A helical minibinder against the ribonuclease P protein of Liberibacter

The starting design is an 83-residue minibinder that lays its first and third helices against a mostly helical, arginine-rich face of the ribonuclease P protein component from Liberibacter. All the structures and binding outcomes described here are computed, and none has been measured.

Target sequence: MSNICILKKRRQFALVKKGELRKGPFFSLEVLNNNNSNLLPRVGFTVTKKQGCAVERNRMRRRLKEAVRLCAEGVLKHGHDYVLIAKRDALFIPFKELCNHFVERVRRNKRSYYSGKNFSRKS

Starting design: GEAELQQTIRDARSLFRTSVKLYRHFLGNRRIDRLMRRVRRANRRFERAVARGASPRVIIRQANRSLAALYALFIAIARAERQ

Here is the predicted structure of the unmutated complex.
Amino acid sequence: MSNICILKKRRQFALVKKGELRKGPFFSLEVLNNNNSNLLPRVGFTVTKKQGCAVERNRMRRRLKEAVRLCAEGVLKHGHDYVLIAKRDALFIPFKELCNHFVERVRRNKRSYYSGKNFSRKS
Amino acid sequence: GEAELQQTIRDARSLFRTSVKLYRHFLGNRRIDRLMRRVRRANRRFERAVARGASPRVIIRQANRSLAALYALFIAIARAERQ
């Protein structure tokens, strides 16, 4: 992931949370456009305590990190921050399918089911 | 306290159910097969203690034995997934 930075700071996560939310069954994706195409994409990972015990949460986080490592090249946009919010089914889905789902969420293929509905969606 | 006991029971049960679902993908891996047998044995002892109404101390001890076996299994699964 030489062309992708990892989000680490609590303040950065708070800013991305105010961006667009793209829900999904294995994780939700928060996206923030920093309006600066010179910046490498940055990616963060979170999981709430309600998703499982510590061992399960660690596995969810690790599998999402690995999926991004395998399939994010050429997909993430410069000047954008992304946060993956893990869900319990991330424990079980094969990596290839998780990667496909990640690419789809970044590109919003399913979100645009037929053009731009739900204009009031929170960003 | 009672809240700690119930949380320990929930964690042990949740992690065991997770291990059963994961194990399906690793059948035939000798180390993982062996660790899963240890997990199943420890889980049976834990559930038996709960079912007979053993003291909280006994139940927590059995839950912790089951969790220790589960931790070892999850480490082995994580290693196998990197291959």

On binder helix 1, Ser14 and Thr18 hydrogen-bond to the target's Glu56 and Arg88. The binder's Asp11 rests against target Cys53, and its Leu15 against target Cys53, Val55 and Glu56. Binder Thr18, Lys21 and Leu22 gather around target Phe92, with the leucine also reaching target Arg59. On helix 3, the binder's Tyr71 touches target Val55, its Phe74 covers target Val55 and Arg59, and its Glu81 forms salt bridges with target Arg59, Arg62 and Arg63. Each mutant is made from the running best, initially this design, and compared with it. All mutations are in the binder.

1. The first mutant changes leucine 67 to phenylalanine, at a helix 3 position with no lasting contact with the target. The result is a large predicted loss, and the starting design remains the running best. The phenylalanine finds no consistent partner either, so the contacts do not explain the loss.

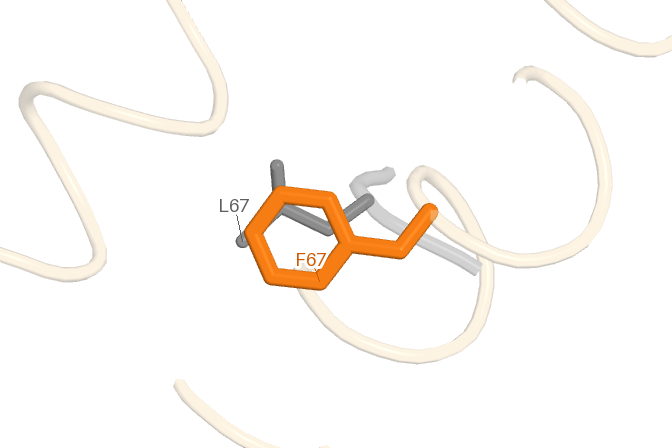
Leucine 67 to phenylalanine, with the old side chain gray and the new one orange; target residues, blue in close-ups, are too distant to be drawn here. Dashes in these pictures mark polar contacts in a single prediction; the description keeps to bonds found in a majority of the models.

2. On helix 1, aspartate 11 to alanine trims a side chain that leans on target Cys53. This mutant is expected to be a much weaker binder and is dropped. It sits differently, with Ala11 against target Phe92. The aspartate may help set the original placement, perhaps because its charge suits so basic a surface.

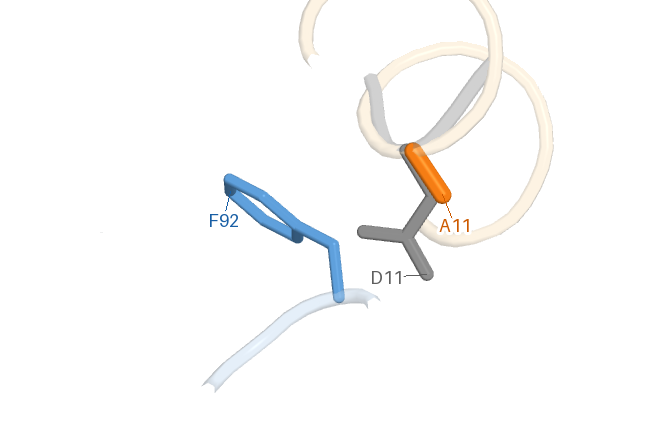
Aspartate 11 to alanine beside target Phe92, with the old binder laid onto the new pose.

3. Threonine 18 to isoleucine comes together with alanine 78 to glutamate. The threonine hydrogen-bonds to target Glu56 and Arg88 and touches Phe92, while the alanine, on helix 3, only grazes target Arg62. The pair is predicted to be helpful, and this mutant becomes the running best. Ile18 gives up the hydrogen bonds and lies against target Glu56 and Phe92. Glu78 runs alongside target Arg59 and Arg63 and forms salt bridges with Arg59 and Arg62. Elsewhere, binder Ile75, Glu81 and Arg82 pick up target Arg62, Phe95 and Glu66 respectively, while target Arg59 loses its contact with binder Leu22 and its salt bridge to binder Glu81. Both an acid among arginines and a hydrophobic group beside an aromatic ring make chemical sense, but their contributions cannot be separated.

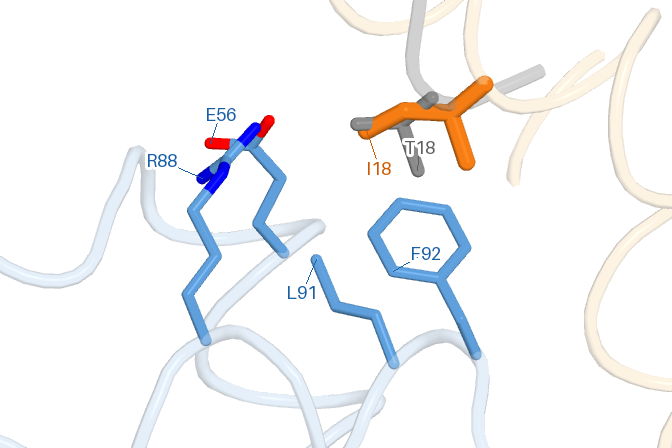
Threonine 18 to isoleucine, with target Glu56, Arg88, Leu91 and Phe92.

4. The next mutant combines lysine 21 to leucine, beside target Phe92, with isoleucine 75 to lysine, beside target Arg62. It is a far poorer predicted binder and is set aside. No reliable placement emerges. Lys75 might be repelled by the arginine, though the change at position 21 could matter as well.

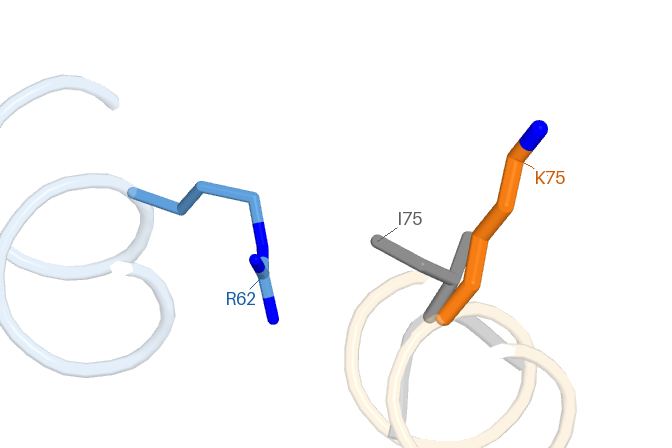
Isoleucine 75 to lysine near target Arg62, with the mutant laid onto the earlier design's pose.

5. Leucine 22 to tyrosine is paired with glutamate 78 to aspartate. The leucine touches target Phe92, and the glutamate bridges target Arg59 and Arg62. Together the mutations bring a large predicted loss, so neither is kept. The new contacts are uncertain. The tyrosine may be too bulky, or the shorter acid may fall short of the arginines.

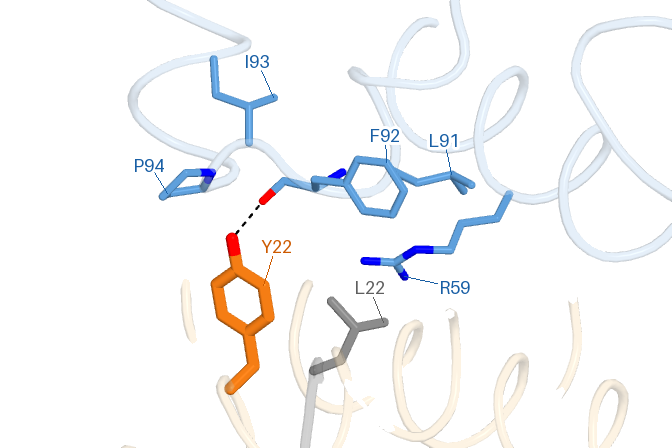
Leucine 22 to tyrosine, with target Arg59, Leu91, Phe92, Ile93 and Pro94.

6. Glutamate 78 to leucine, made alone, replaces the acid lying among target Arg59, Arg62 and Arg63. It is predicted to be very harmful, and Glu78 stays. The mutant has no well-defined position on the target. Leucine offers similar bulk but cannot form salt bridges, which suggests that the charge is what counts here.

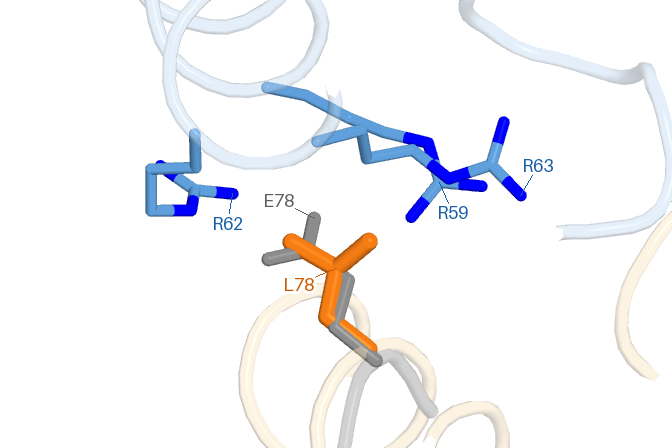
Glutamate 78 to leucine, superposed on the earlier design's pose, with target Arg59, Arg62 and Arg63.

7. Next door, isoleucine 77 to aspartate alters a residue that just brushes target Arg59. This mutant is expected to be a far weaker binder and is discarded. It cannot be placed with confidence. An arginine nearby is apparently not enough to justify an acid: the isoleucine may support the binder's own fold, and aspartate is a poor helix former.

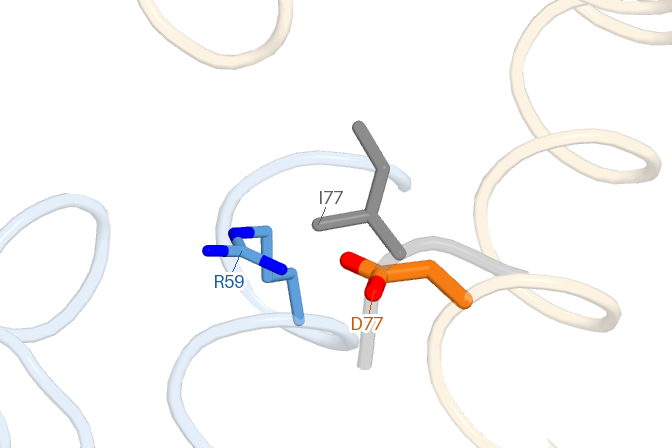
Isoleucine 77 to aspartate near target Arg59, shown in the earlier design's pose.

8. Leucine 67 to phenylalanine is now made in the binder carrying Ile18 and Glu78, where the leucine still has no regular target partner. This time there is a predicted gain, and Phe67 joins the running best. The ring makes only glancing contact with target Val55, hardly a full explanation. Since the same mutation is a large predicted loss in the starting design, its effect seems to depend on how the rest of the interface is seated.

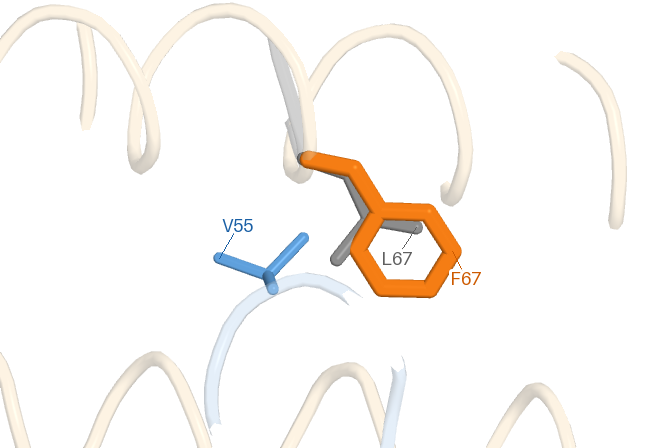
Leucine 67 to phenylalanine, with target Val55.

9. Near the end of helix 3, arginine 82 to glutamate reverses the charge of a residue that forms a salt bridge with target Glu66 and lies against target Phe95. The mutation is predicted to be harmless but no help, so Arg82 is retained. Glu82 touches the same residues despite the like charge of Glu66. That salt bridge probably contributes little, perhaps because the chain end is exposed and mobile.

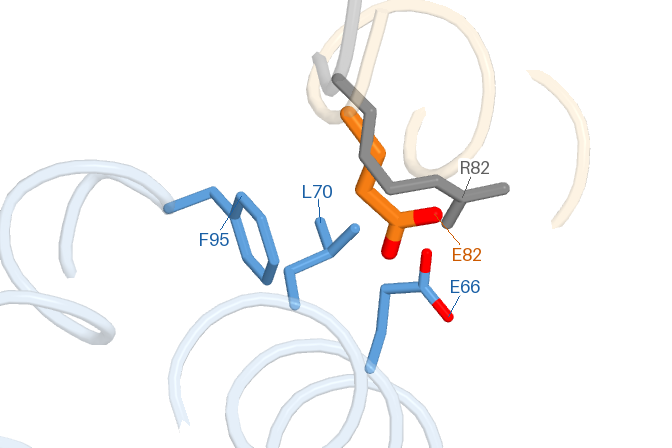
Arginine 82 to glutamate, with target Glu66, Leu70 and Phe95.

10. Glutamate 81 to leucine changes the neighboring residue, which pairs with target Arg63 and touches target Phe95. The predicted loss is large, and the running best stands. There is no dependable arrangement to inspect, but any hydrophobic contact with Phe95 seems unable to replace the charge pairing.

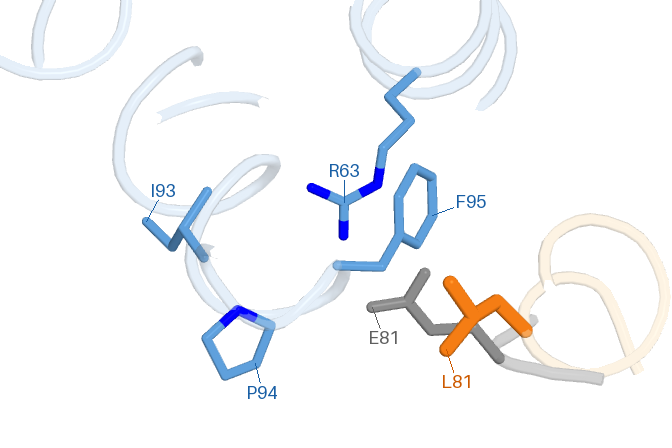
Glutamate 81 to leucine, overlaid on the earlier design's pose, with target Arg63, Ile93, Pro94 and Phe95.

11. Isoleucine 75 to arginine swaps the helix 3 side chain resting on target Arg62. The mutant is a poorer predicted binder and is not taken forward. Arg75 still touches that arginine, but now brings a positive charge close to it. Repulsion is the likely cost, which would also fit the lysine in mutant 4.

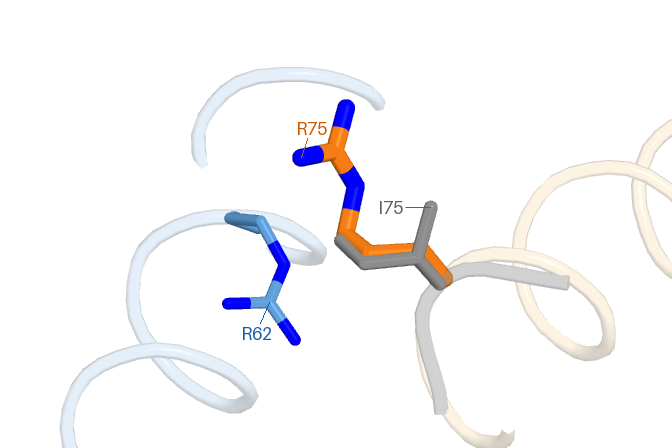
Isoleucine 75 to arginine, with target Arg62.

12. Phenylalanine 74 to leucine puts a smaller hydrophobic group where the ring spans target Val55 and Arg59. It is predicted to be harmful, so Phe74 stays. Leu74 keeps the arginine contact but loses the valine, while binder Glu81 gains a salt bridge to target Arg59 and leaves target Phe95. The breadth of the ring probably lets it cover a patch that leucine cannot.

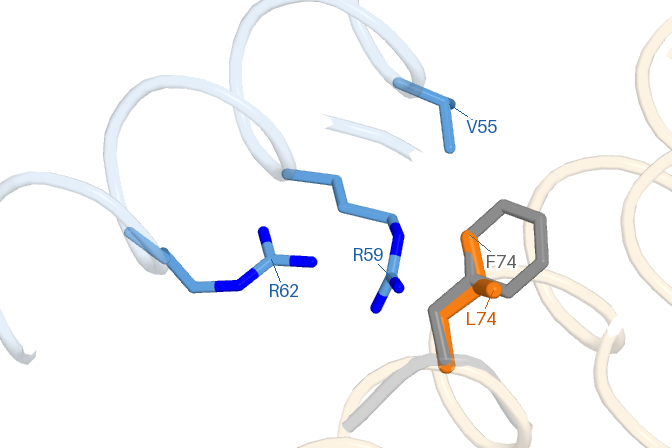
Phenylalanine 74 to leucine, with target Val55, Arg59 and Arg62.

13. Glutamate 81 to methionine and arginine 82 to valine are made together. The old residues pair with target Arg63 and Glu66 respectively, and both touch target Phe95. A much weaker binder is expected, and both mutations are left behind. Where this mutant sits is unclear. Mutants 9 and 10 make the missing acid the likelier cause, although the valine is not tested alone.

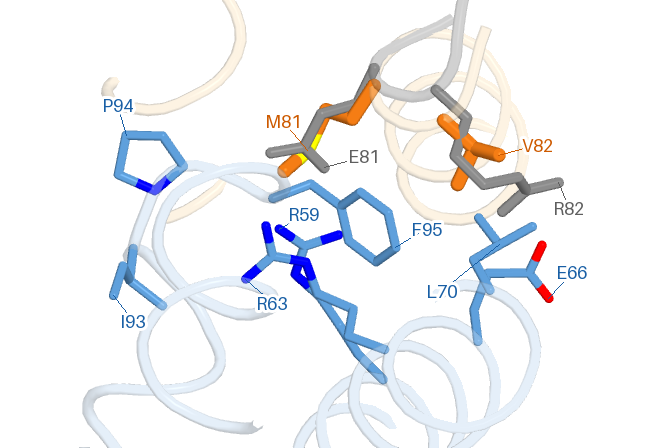
Glutamate 81 to methionine and arginine 82 to valine in the earlier design's pose, with target Arg59, Arg63, Glu66, Leu70, Ile93, Pro94 and Phe95.

14. Back on helix 1, leucine 22 to lysine changes a residue that, in the current running best, lies against target Arg59. This gives a large predicted loss, and the leucine is kept. The binder adopts another orientation, with Lys22 near the like charge of target Arg88. A cation seems a poor substitute for a nonpolar side chain among these arginines.

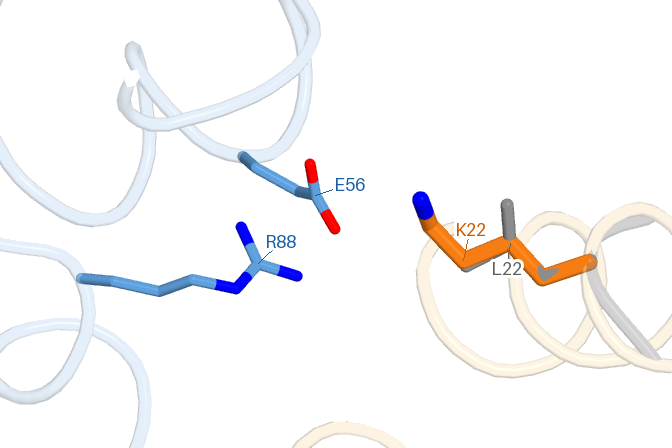
Leucine 22 to lysine with target Glu56 and Arg88, the old binder laid onto the new pose.

15. Leucine 22 to glutamate is combined with glutamate 81 to arginine, altering the contact with target Arg59 and the salt bridge to target Arg63 respectively. The combination is predicted to be very harmful and is dropped. No convincing complex emerges. Arg81 would presumably face a like charge, and Glu22 would sacrifice nonpolar surface, so either could be responsible.

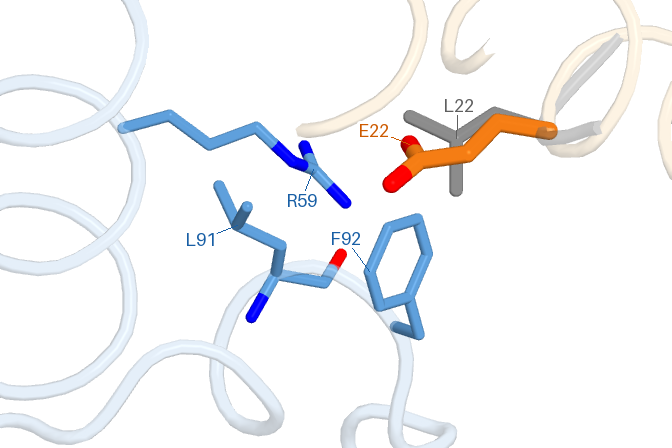
Leucine 22 to glutamate, superposed on the earlier design's pose, with target Arg59, Leu91 and Phe92.

16. Leucine 22 to tryptophan keeps the residue beside target Arg59 hydrophobic while enlarging it. This is a far poorer predicted binder, leaving the running best unchanged. Its contacts cannot be assigned reliably. The indole may simply not fit, a reading consistent with the tyrosine in mutant 5.

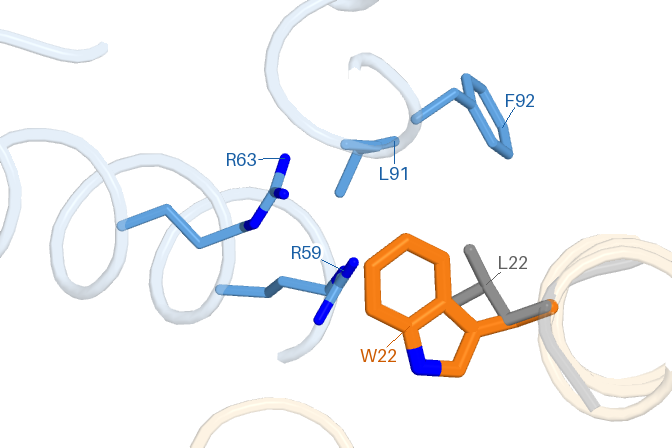
Leucine 22 to tryptophan in the earlier design's pose, with target Arg59, Arg63, Leu91 and Phe92.

17. Lysine 21 to arginine accompanies glutamate 81 to valine. The lysine rests on target Phe92, and the glutamate meets target Arg63 and Phe95. The outcome is a large predicted loss, and neither mutation is adopted. The binder's placement is unresolved. Arg21 cannot be cleared of blame, but every mutant lacking Glu81 fares similarly, which points toward the lost carboxylate.

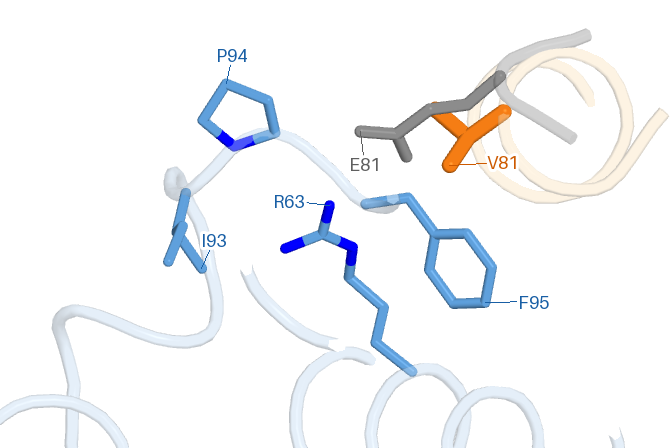
Glutamate 81 to valine, overlaid on the earlier design's pose, with target Arg63, Ile93, Pro94 and Phe95.

18. Leucine 15 to alanine shortens a helix 1 side chain in contact with target Cys53, Val55 and Glu56. The mutant is expected to be a stronger binder and becomes the running best. In place of those contacts, Ala15 has a backbone hydrogen bond with target Glu56. Binder Glu81 also gains a salt bridge to target Arg59 and lets go of target Phe95. The smaller residue may let helix 1 settle closer. The Glu81 shift alone is a doubtful explanation, since it also accompanies the predicted loss in mutant 12.

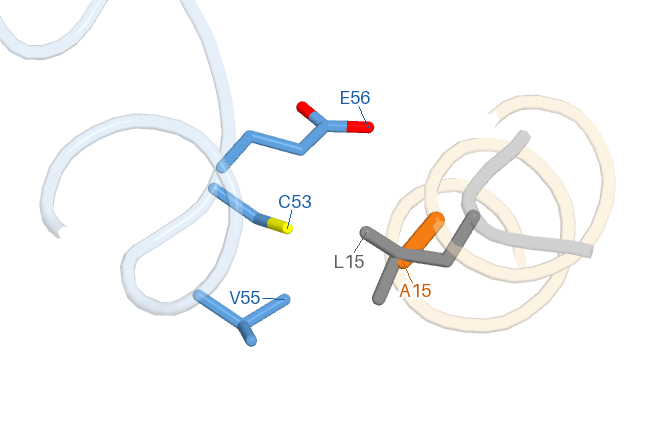
Leucine 15 to alanine, with target Cys53, Val55 and Glu56.

19. Aspartate 11 to glycine removes the side chain lying against target Cys53. The mutation is predicted to be about neutral, and the running best keeps Asp11. Gly11 only skims the cysteine, while binder Ala15 settles against target Glu56 and binder Phe67 against target Val55, possibly in compensation. The acid is evidently dispensable in this background, so charge alone is unlikely to account for mutant 2, made in the starting design.

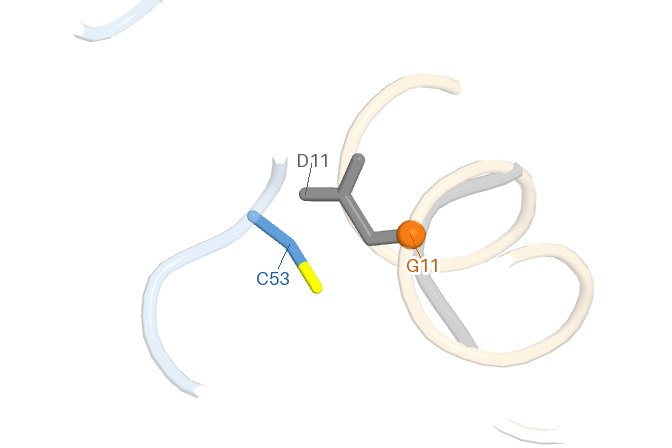
Aspartate 11 to glycine, with target Cys53.

The best design overall is mutant 18, a far better predicted binder than the start. It carries leucine 15 to alanine, threonine 18 to isoleucine, leucine 67 to phenylalanine and alanine 78 to glutamate.

Final design: GEAELQQTIRDARSAFRISVKLYRHFLGNRRIDRLMRRVRRANRRFERAVARGASPRVIIRQANRSFAALYALFIAIERAERQ

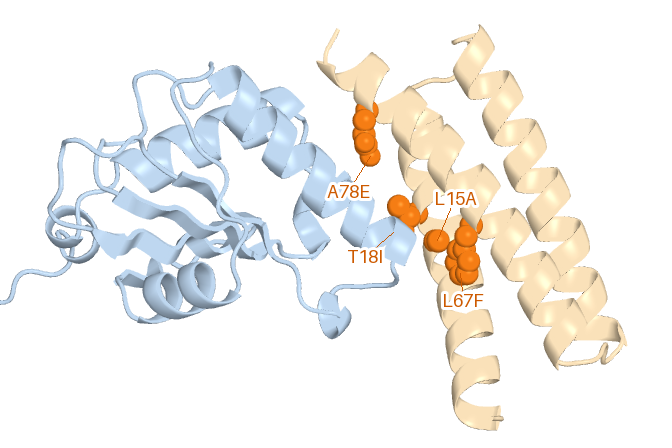
The whole final complex, with the target pale blue, the binder pale orange and the side chains that differ from the start as orange spheres.

Against this target, the predictions favor glutamates on helix 3 that reach into the cluster of target Arg59, Arg62 and Arg63. Binder positions 78 and 81 supply them, and exchanging either for leucine is a large predicted loss. Beside them, the preference is for an aromatic ring at binder position 74, across target Val55 and Arg59, and for isoleucine over a positive residue at position 75, against target Arg62. Binder position 82 tolerates either charge, and phenylalanine at 67 is predicted to help only in the background containing Ile18 and Glu78.

On helix 1, the predictions favor modestly sized nonpolar side chains: alanine at 15 next to target Glu56, and leucine at 22 against target Arg59 and Phe92. Binder Ile18 fits this pattern, though it is only introduced together with Glu78. The binder's Ser14 keeps its hydrogen bonds to target Glu56 and Arg88, and its Lys21 stays on target Phe92, but neither is tested alone. The changes to avoid are removing the central glutamates, adding positive charge beside the target's arginines, putting a bulky ring at binder position 22, and placing aspartate at position 77, where the side chain scarcely reaches the target.